Target, the HTH-type transcriptional regulator AcrR from Eubacteriales: MNESFYSLTEEKQNRIINSAMKIFSQSPYRKASTDDIAAMAGISKGSLFYHFKNKKELYCYLYEYSCKKIYAEIDKNHALEETDFFQRNIKIVQARVAVMIEYPFIFDFALRAYYETDNQIIEAIKFINQGILKDAYVKLNKNIDISKFKNRQDINRAIKMLVWIGEGLIKEKRCQGKIAAKELESEVYEYINILKTGFYKE

Starting design, a 79-residue minibinder: QGFYFFSFFPLSANHPMATDPRVSLEHQRRAIELSDELLNVEWGEVDGELDEAEKYAELDRILNEIFDLMVTIMRELGK

The site is mostly helical. The binder's aromatic N-terminal loop reaches target R96, L111 and L162, and its first helix meets target Y114 and Y115. Its second helix covers target N141 and I159, while its third runs along target I122 to V138. All structures and outcomes here are computed rather than measured, so every binding effect is a prediction. Each mutant is built on and compared with the working design, the best sequence so far.

## Mutant 1: F5W+D36Q

F5W+D36Q makes for essentially unchanged predicted binding, so the starting sequence remains the working design. Loop residue 5 leaves target L162 for C67, I70, F107 and L133, trading one hydrophobic surface for another. In helix 2, either residue at 36 only grazes target K160.

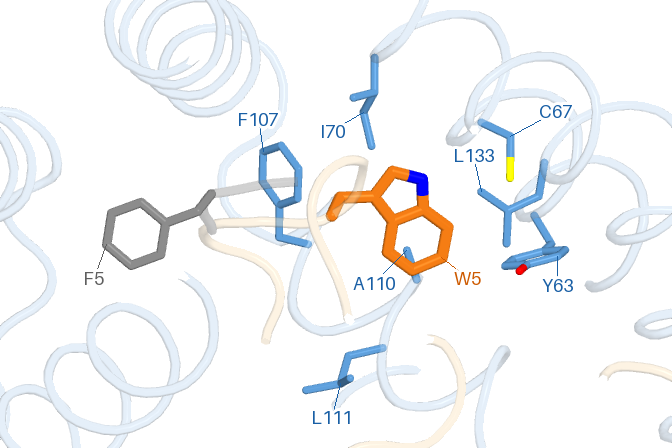
F5W near target C67, I70 and F107, with the old binder overlaid on the new pose (old side chain gray, new orange, target residues blue). Only one of the repeated predictions is pictured each time, with dashes for its possible hydrogen bonds; only those that persist from model to model count as bonds in the text.

## Mutant 2: Q1D+M17E

Q1D+M17E is predicted to bind on par with the working design and is not kept. The binder's first residue loses target L111 and I170. In helix 1, E17 stays against target Y115 and adds a hydrogen bond to it, possibly offsetting that loss.

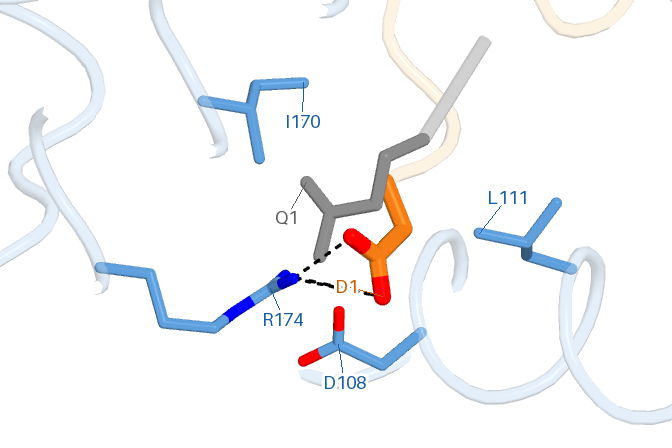
Q1D with target L111, I170 and R174.

## Mutant 3: N14T+G44S

Engineered into the working design, N14T+G44S preserves modelled binding and is set aside. Binder residue 14 exchanges contact with target W164 for a hydrogen bond to E167. Loop residue 44 gives up only a marginal contact with target R152.

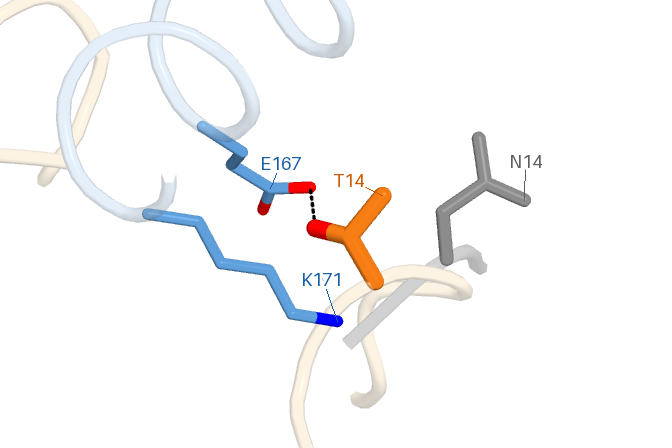
N14T near target E167 and K171, with the old binder overlaid on the new pose.

## Mutant 4: Y4L+M70H

Predicted affinity following Y4L+M70H is higher, and both edits enter the working design. Loop residue 4 moves from target R96 to L162, a natural partner for leucine. In helix 3, H70 keeps methionine's contacts with target Y114 and Y115, and its polar ring hydrogen-bonds to the Y114 backbone, although binder P10 loses its bond to that residue. Either edit could supply the gain.

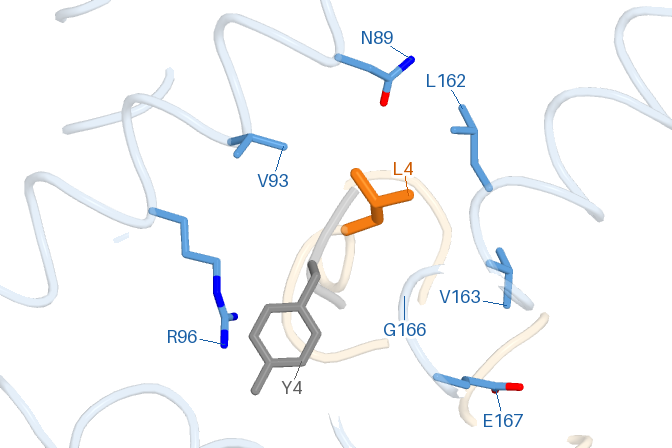
Y4L among target R96, L162 and V163.

## Mutant 5: F3Y+M74R

F3Y+M74R makes for a worse predicted binder and is dropped. Loop residue 3 leaves target R96, L184 and V188 for L111, perhaps because the added hydroxyl suits that partly hydrophobic site poorly. In helix 3, R74 retains target Y115 and T117 but loses I122.

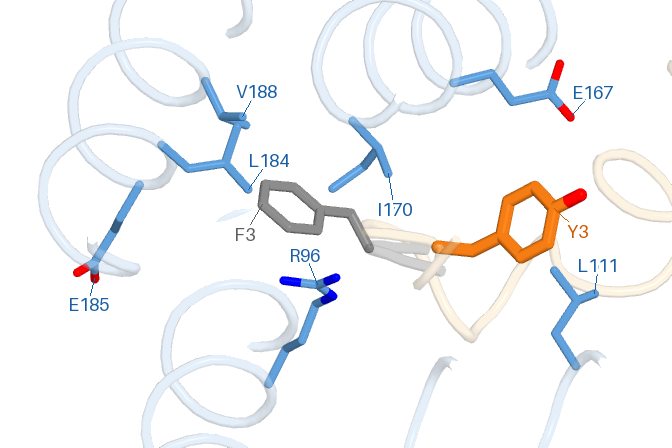
F3Y with target R96, L111, L184 and V188.

## Mutant 6: S12M+H70N

S12M+H70N is expected to bind more loosely than the working design, which stands. Binder residue 12 loses its backbone hydrogen bond to target Y115. Binder N70 still touches Y115 but no longer engages target Y114, and the pose shifts. Asparagine may be too small to replace the histidine ring, though the edits are not separated.

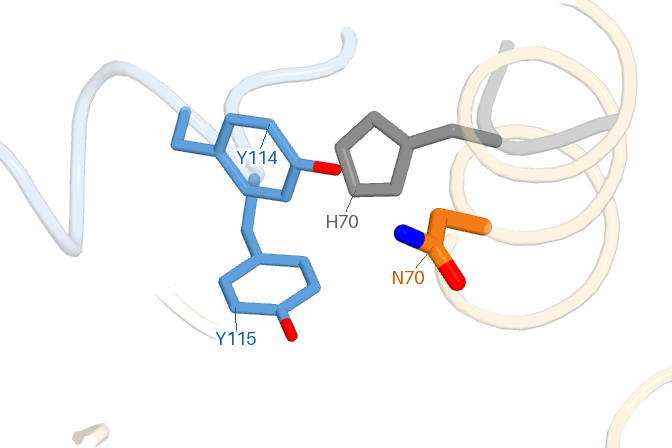
H70N beside target Y114 and Y115.

## Mutant 7: S12D+W43F

Introducing S12D+W43F preserves predicted binding, and neither edit is kept. In helix 2, F43 covers the same patch as tryptophan, including target I144, I146, I155 and I159, suggesting that a smaller aromatic suffices. Binder D12 loses the bond to target Y115 and approaches the like-charged E167, without evident net cost.

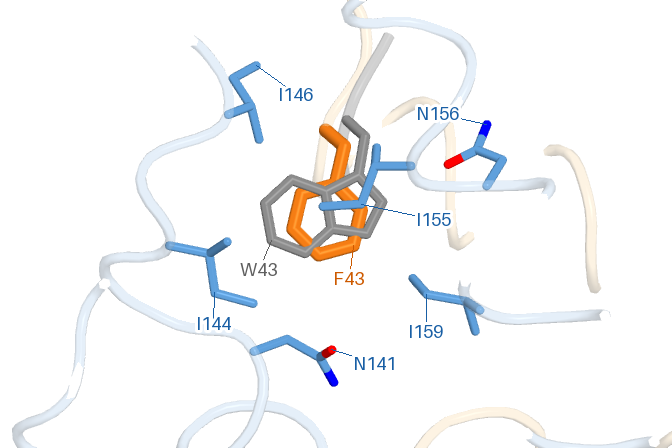
W43F with target I144, I146, I155 and I159.

## Mutant 8: F9P+L38H

Computed affinity following F9P+L38H is about the same, leaving the working design in place. Binder residue 9 loses target L133 and Y137, while binder H38 keeps leucine's contact with Y137. The pose shifts, and new interactions, including a salt bridge from binder E45 to target R152, may compensate.

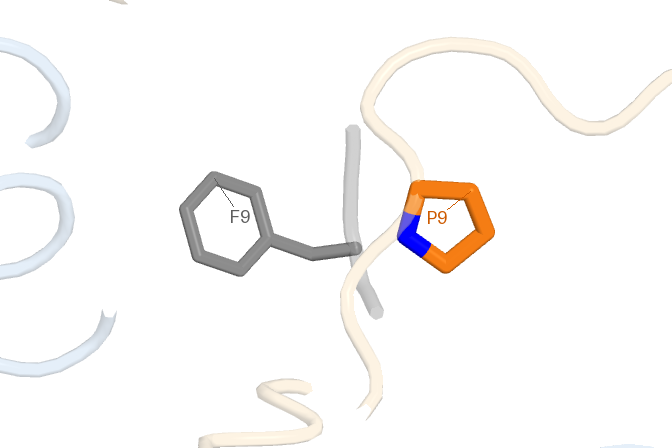
F9P, with the old binder overlaid on the new pose and no target residue close enough to draw.

## Mutant 9: S7F+Y56E

S7F+Y56E makes for a comparable predicted binder and is not adopted. Loop residue F7 rests against target I92 and L140, which serine only skims. In helix 3, E56 replaces tyrosine's packing against target V138 and K142 with a salt bridge to K142.

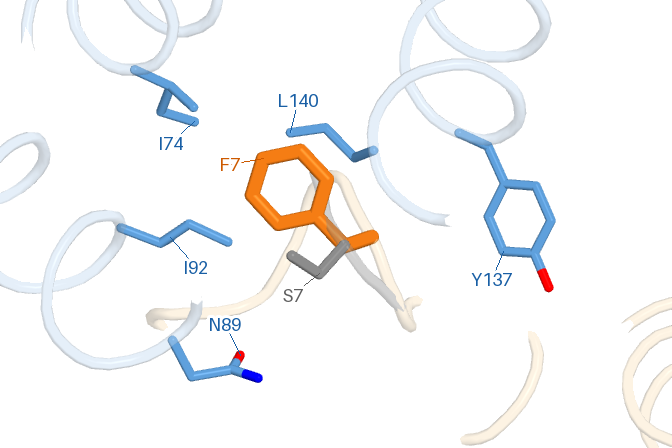
S7F near target I92 and L140.

## Mutant 10: D60E+L63A

D60E+L63A is predicted to bind far more loosely than the working design and is discarded. In helix 3, E60 keeps the salt bridge to target K134, but A63 loses leucine's contacts with target K134 and Y137. The pose shifts and the N-terminal loop loses contacts too. Removing leucine's bulk is the likelier cause.

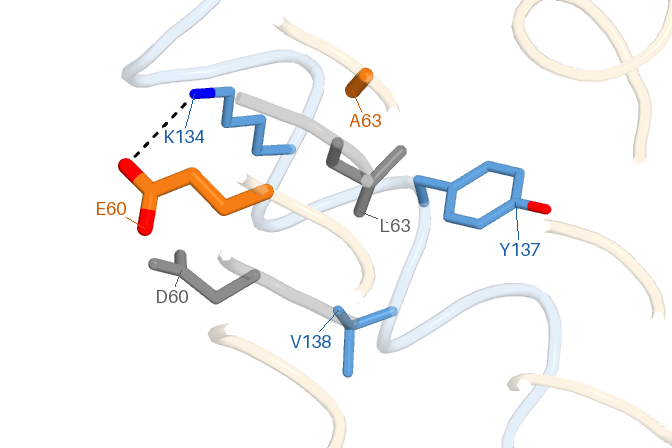
D60E+L63A with target K134, Y137 and V138.

## Mutant 11: W43F+M74R

Added to the working design, W43F+M74R maintains modelled binding and is not retained. Binder F43 holds most of its isoleucine patch, and R74 trades target I122 for packing and a backbone hydrogen bond at Y114. Tolerance of R74 here points to F3Y as the liability in mutant 5, although the arginine sits differently there.

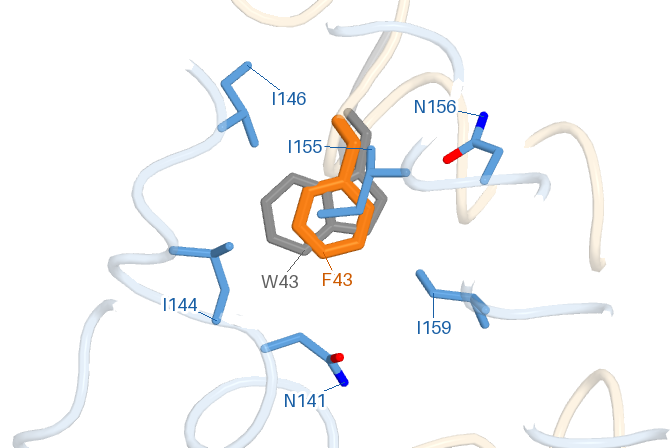
W43F with target N141, I144, I155 and I159.

## Mutant 12: F6L+L77K

Predicted affinity following F6L+L77K is essentially unchanged, so neither edit carries forward. Loop residue 6 keeps target I70 and swaps C67 and L133 for Y71 and A136, remaining in hydrophobic surroundings. Binder K77 meets target T117 more fully than leucine does.

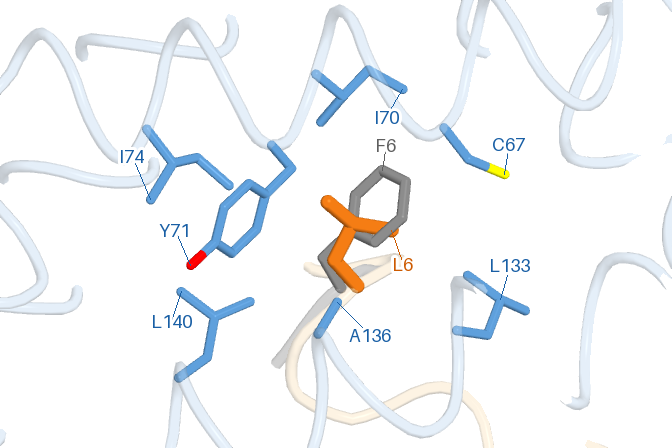
F6L among target I70, Y71, L133 and A136.

## Mutant 13: L63A+D68I

L63A+D68I makes for a far worse predicted binder and is rejected. The complex cannot be placed reliably, so its contacts are unknown. The edits remove the leucine lying against target K134 and Y137 and the charge paired with target K126. A second large loss involving L63A implicates it, though neither mutant isolates it.

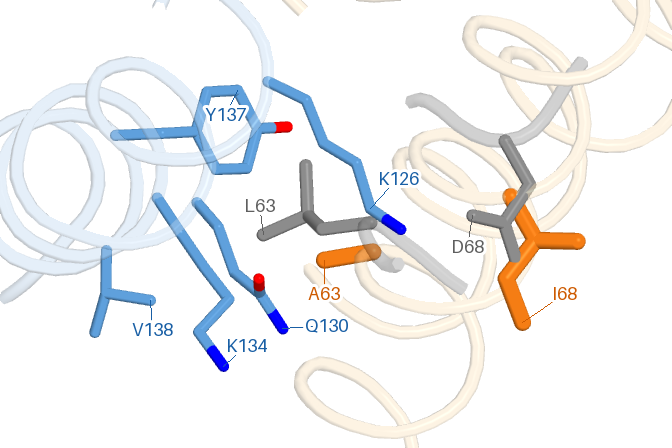
L63A+D68I with target K126, K134 and Y137.

## Mutant 14: S7T+A13L

S7T+A13L is expected to match the working design in binding and is set aside. Binder T7, like serine, only brushes the surface around target I92 and L140. In helix 1, L13 gives up alanine's contacts with target Y114 and Y115 for glancing ones with W164 and E167. The contacts do not clearly explain this tolerance.

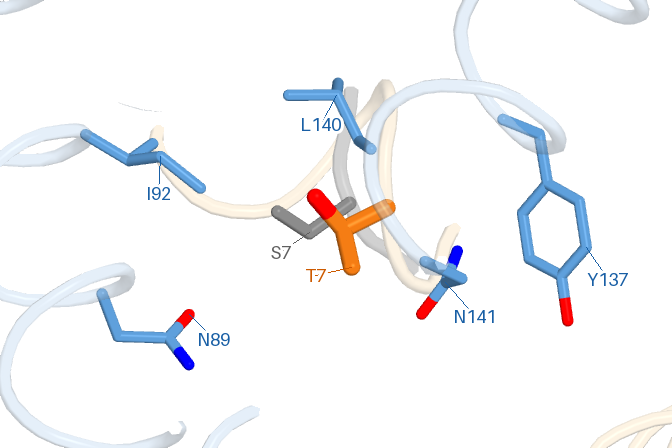
S7T near target I92, Y137, L140 and N141.

## Mutant 15: N64E+F67L

Introducing N64E+F67L preserves computed binding, and the working design stands. In helix 3, E64 replaces a hydrogen bond to target K134 with a salt bridge and also bonds to Q130. Binder L67 retains target N129, Q130 and K134, so an aromatic ring appears dispensable here.

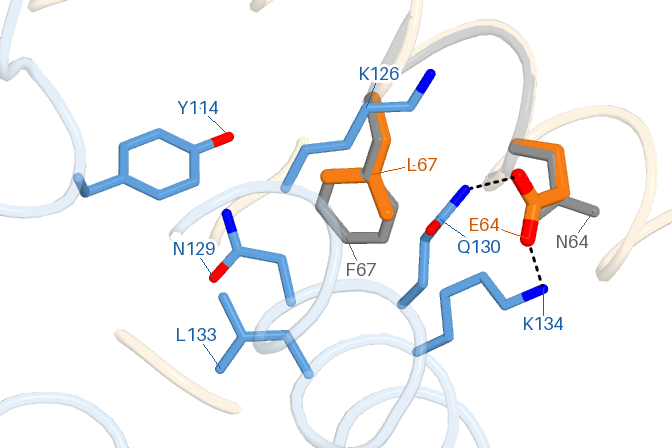
N64E+F67L with target N129, Q130 and K134.

## Mutant 16: F8L+H70W

Predicted affinity following F8L+H70W is lower, and the pair is dropped. Loop residue 8 leaves target F85, N89, I159 and V163, making a backbone hydrogen bond to Y114 instead. Binder W70 keeps histidine's hydrogen bond but trades target Y115 for I122, I125 and K126. The pose shifts, and either the vacated pocket or tryptophan's bulk could be responsible.

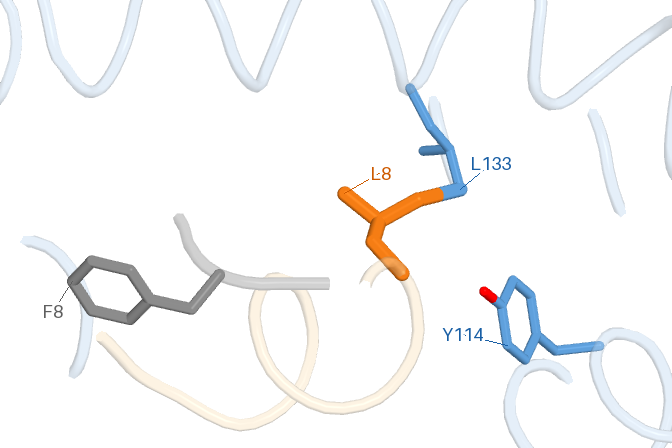
F8L near target Y114 and L133, with the old binder overlaid on the new pose.

## Mutant 17: P16R+E42Q

Engineered into the working design, P16R+E42Q tightens predicted binding, and both edits are kept. In helix 1, R16 retains target Y115 and adds a salt bridge to E167. In helix 2, Q42 turns a simple contact with target N141 into a hydrogen bond to its backbone. Both may contribute, as may the rearranged loop, where binder F5 gains target N89 and V93.

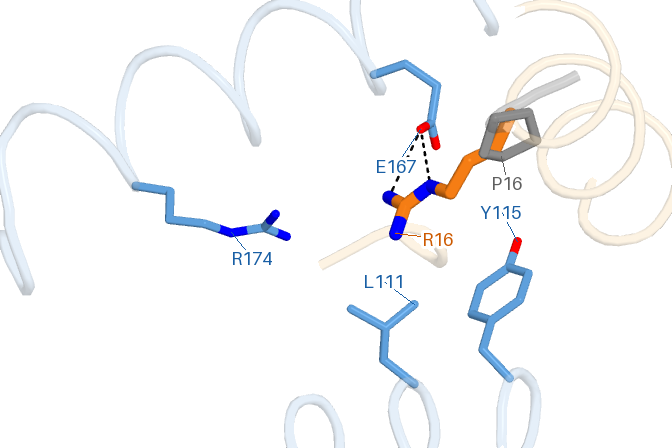
P16R with target Y115 and E167.

## Mutant 18: R16P+Q42L

R16P+Q42L makes for a worse predicted binder and is not kept. The restored binder proline has no steady contact, losing target Y115 and the E167 salt bridge. Binder L42 lies against target Y137 and N141, but its side chain cannot hydrogen-bond. The pose shifts, consistent with a role for one or both polar links.

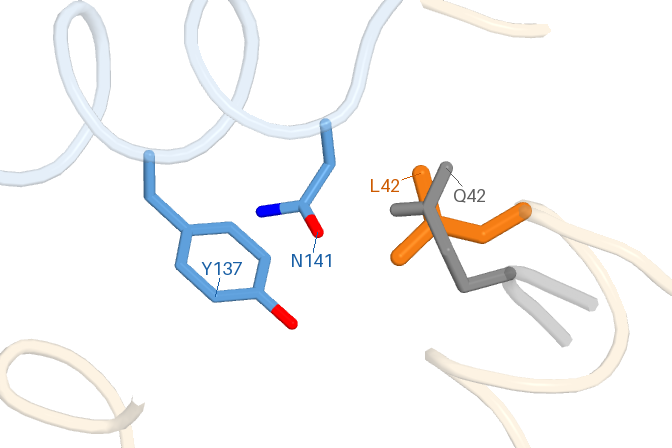
Q42L beside target Y137 and N141.

## Overall design and target preferences

The best design carries Y4L+P16R+E42Q+M70H. It is predicted to bind far better than the start, with a confidently modelled interface.

Final sequence: QGFLFFSFFPLSANHRMATDPRVSLEHQRRAIELSDELLNVQWGEVDGELDEAEKYAELDRILNEIFDLHVTIMRELGK

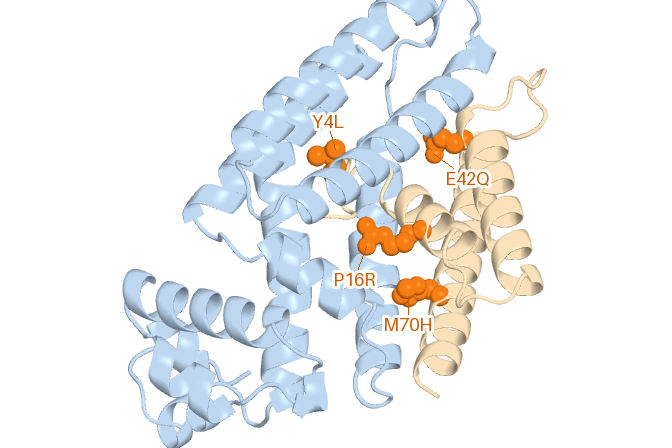
The final complex, with the target pale blue, the binder pale orange and side chains that differ from the start as orange spheres.

The predictions favor a hydrophobic N-terminal loop on the binder, with F3, L4, F5, F6 and F8 set among the target's helices. They also favor leucine at binder position 63 against target K134 and Y137, and an aromatic at 43 over the target's isoleucine patch. Hydrophobic replacements are tolerated at binder positions 5, 6, 43 and 67.

Around these, the favored polar residues are binder H70 at the target Y114 backbone, R16 opposite target E167, and Q42 at the target N141 backbone. Added polar contacts at binder positions 17, 56 and 64 bring no evident predicted gain.

Above all, the predictions argue against shrinking binder L63 to alanine. They also disfavor mutants containing F3Y, F8L, H70N, H70W or R16P+Q42L. Because every edit is tested in a pair, these single-residue preferences remain inferences.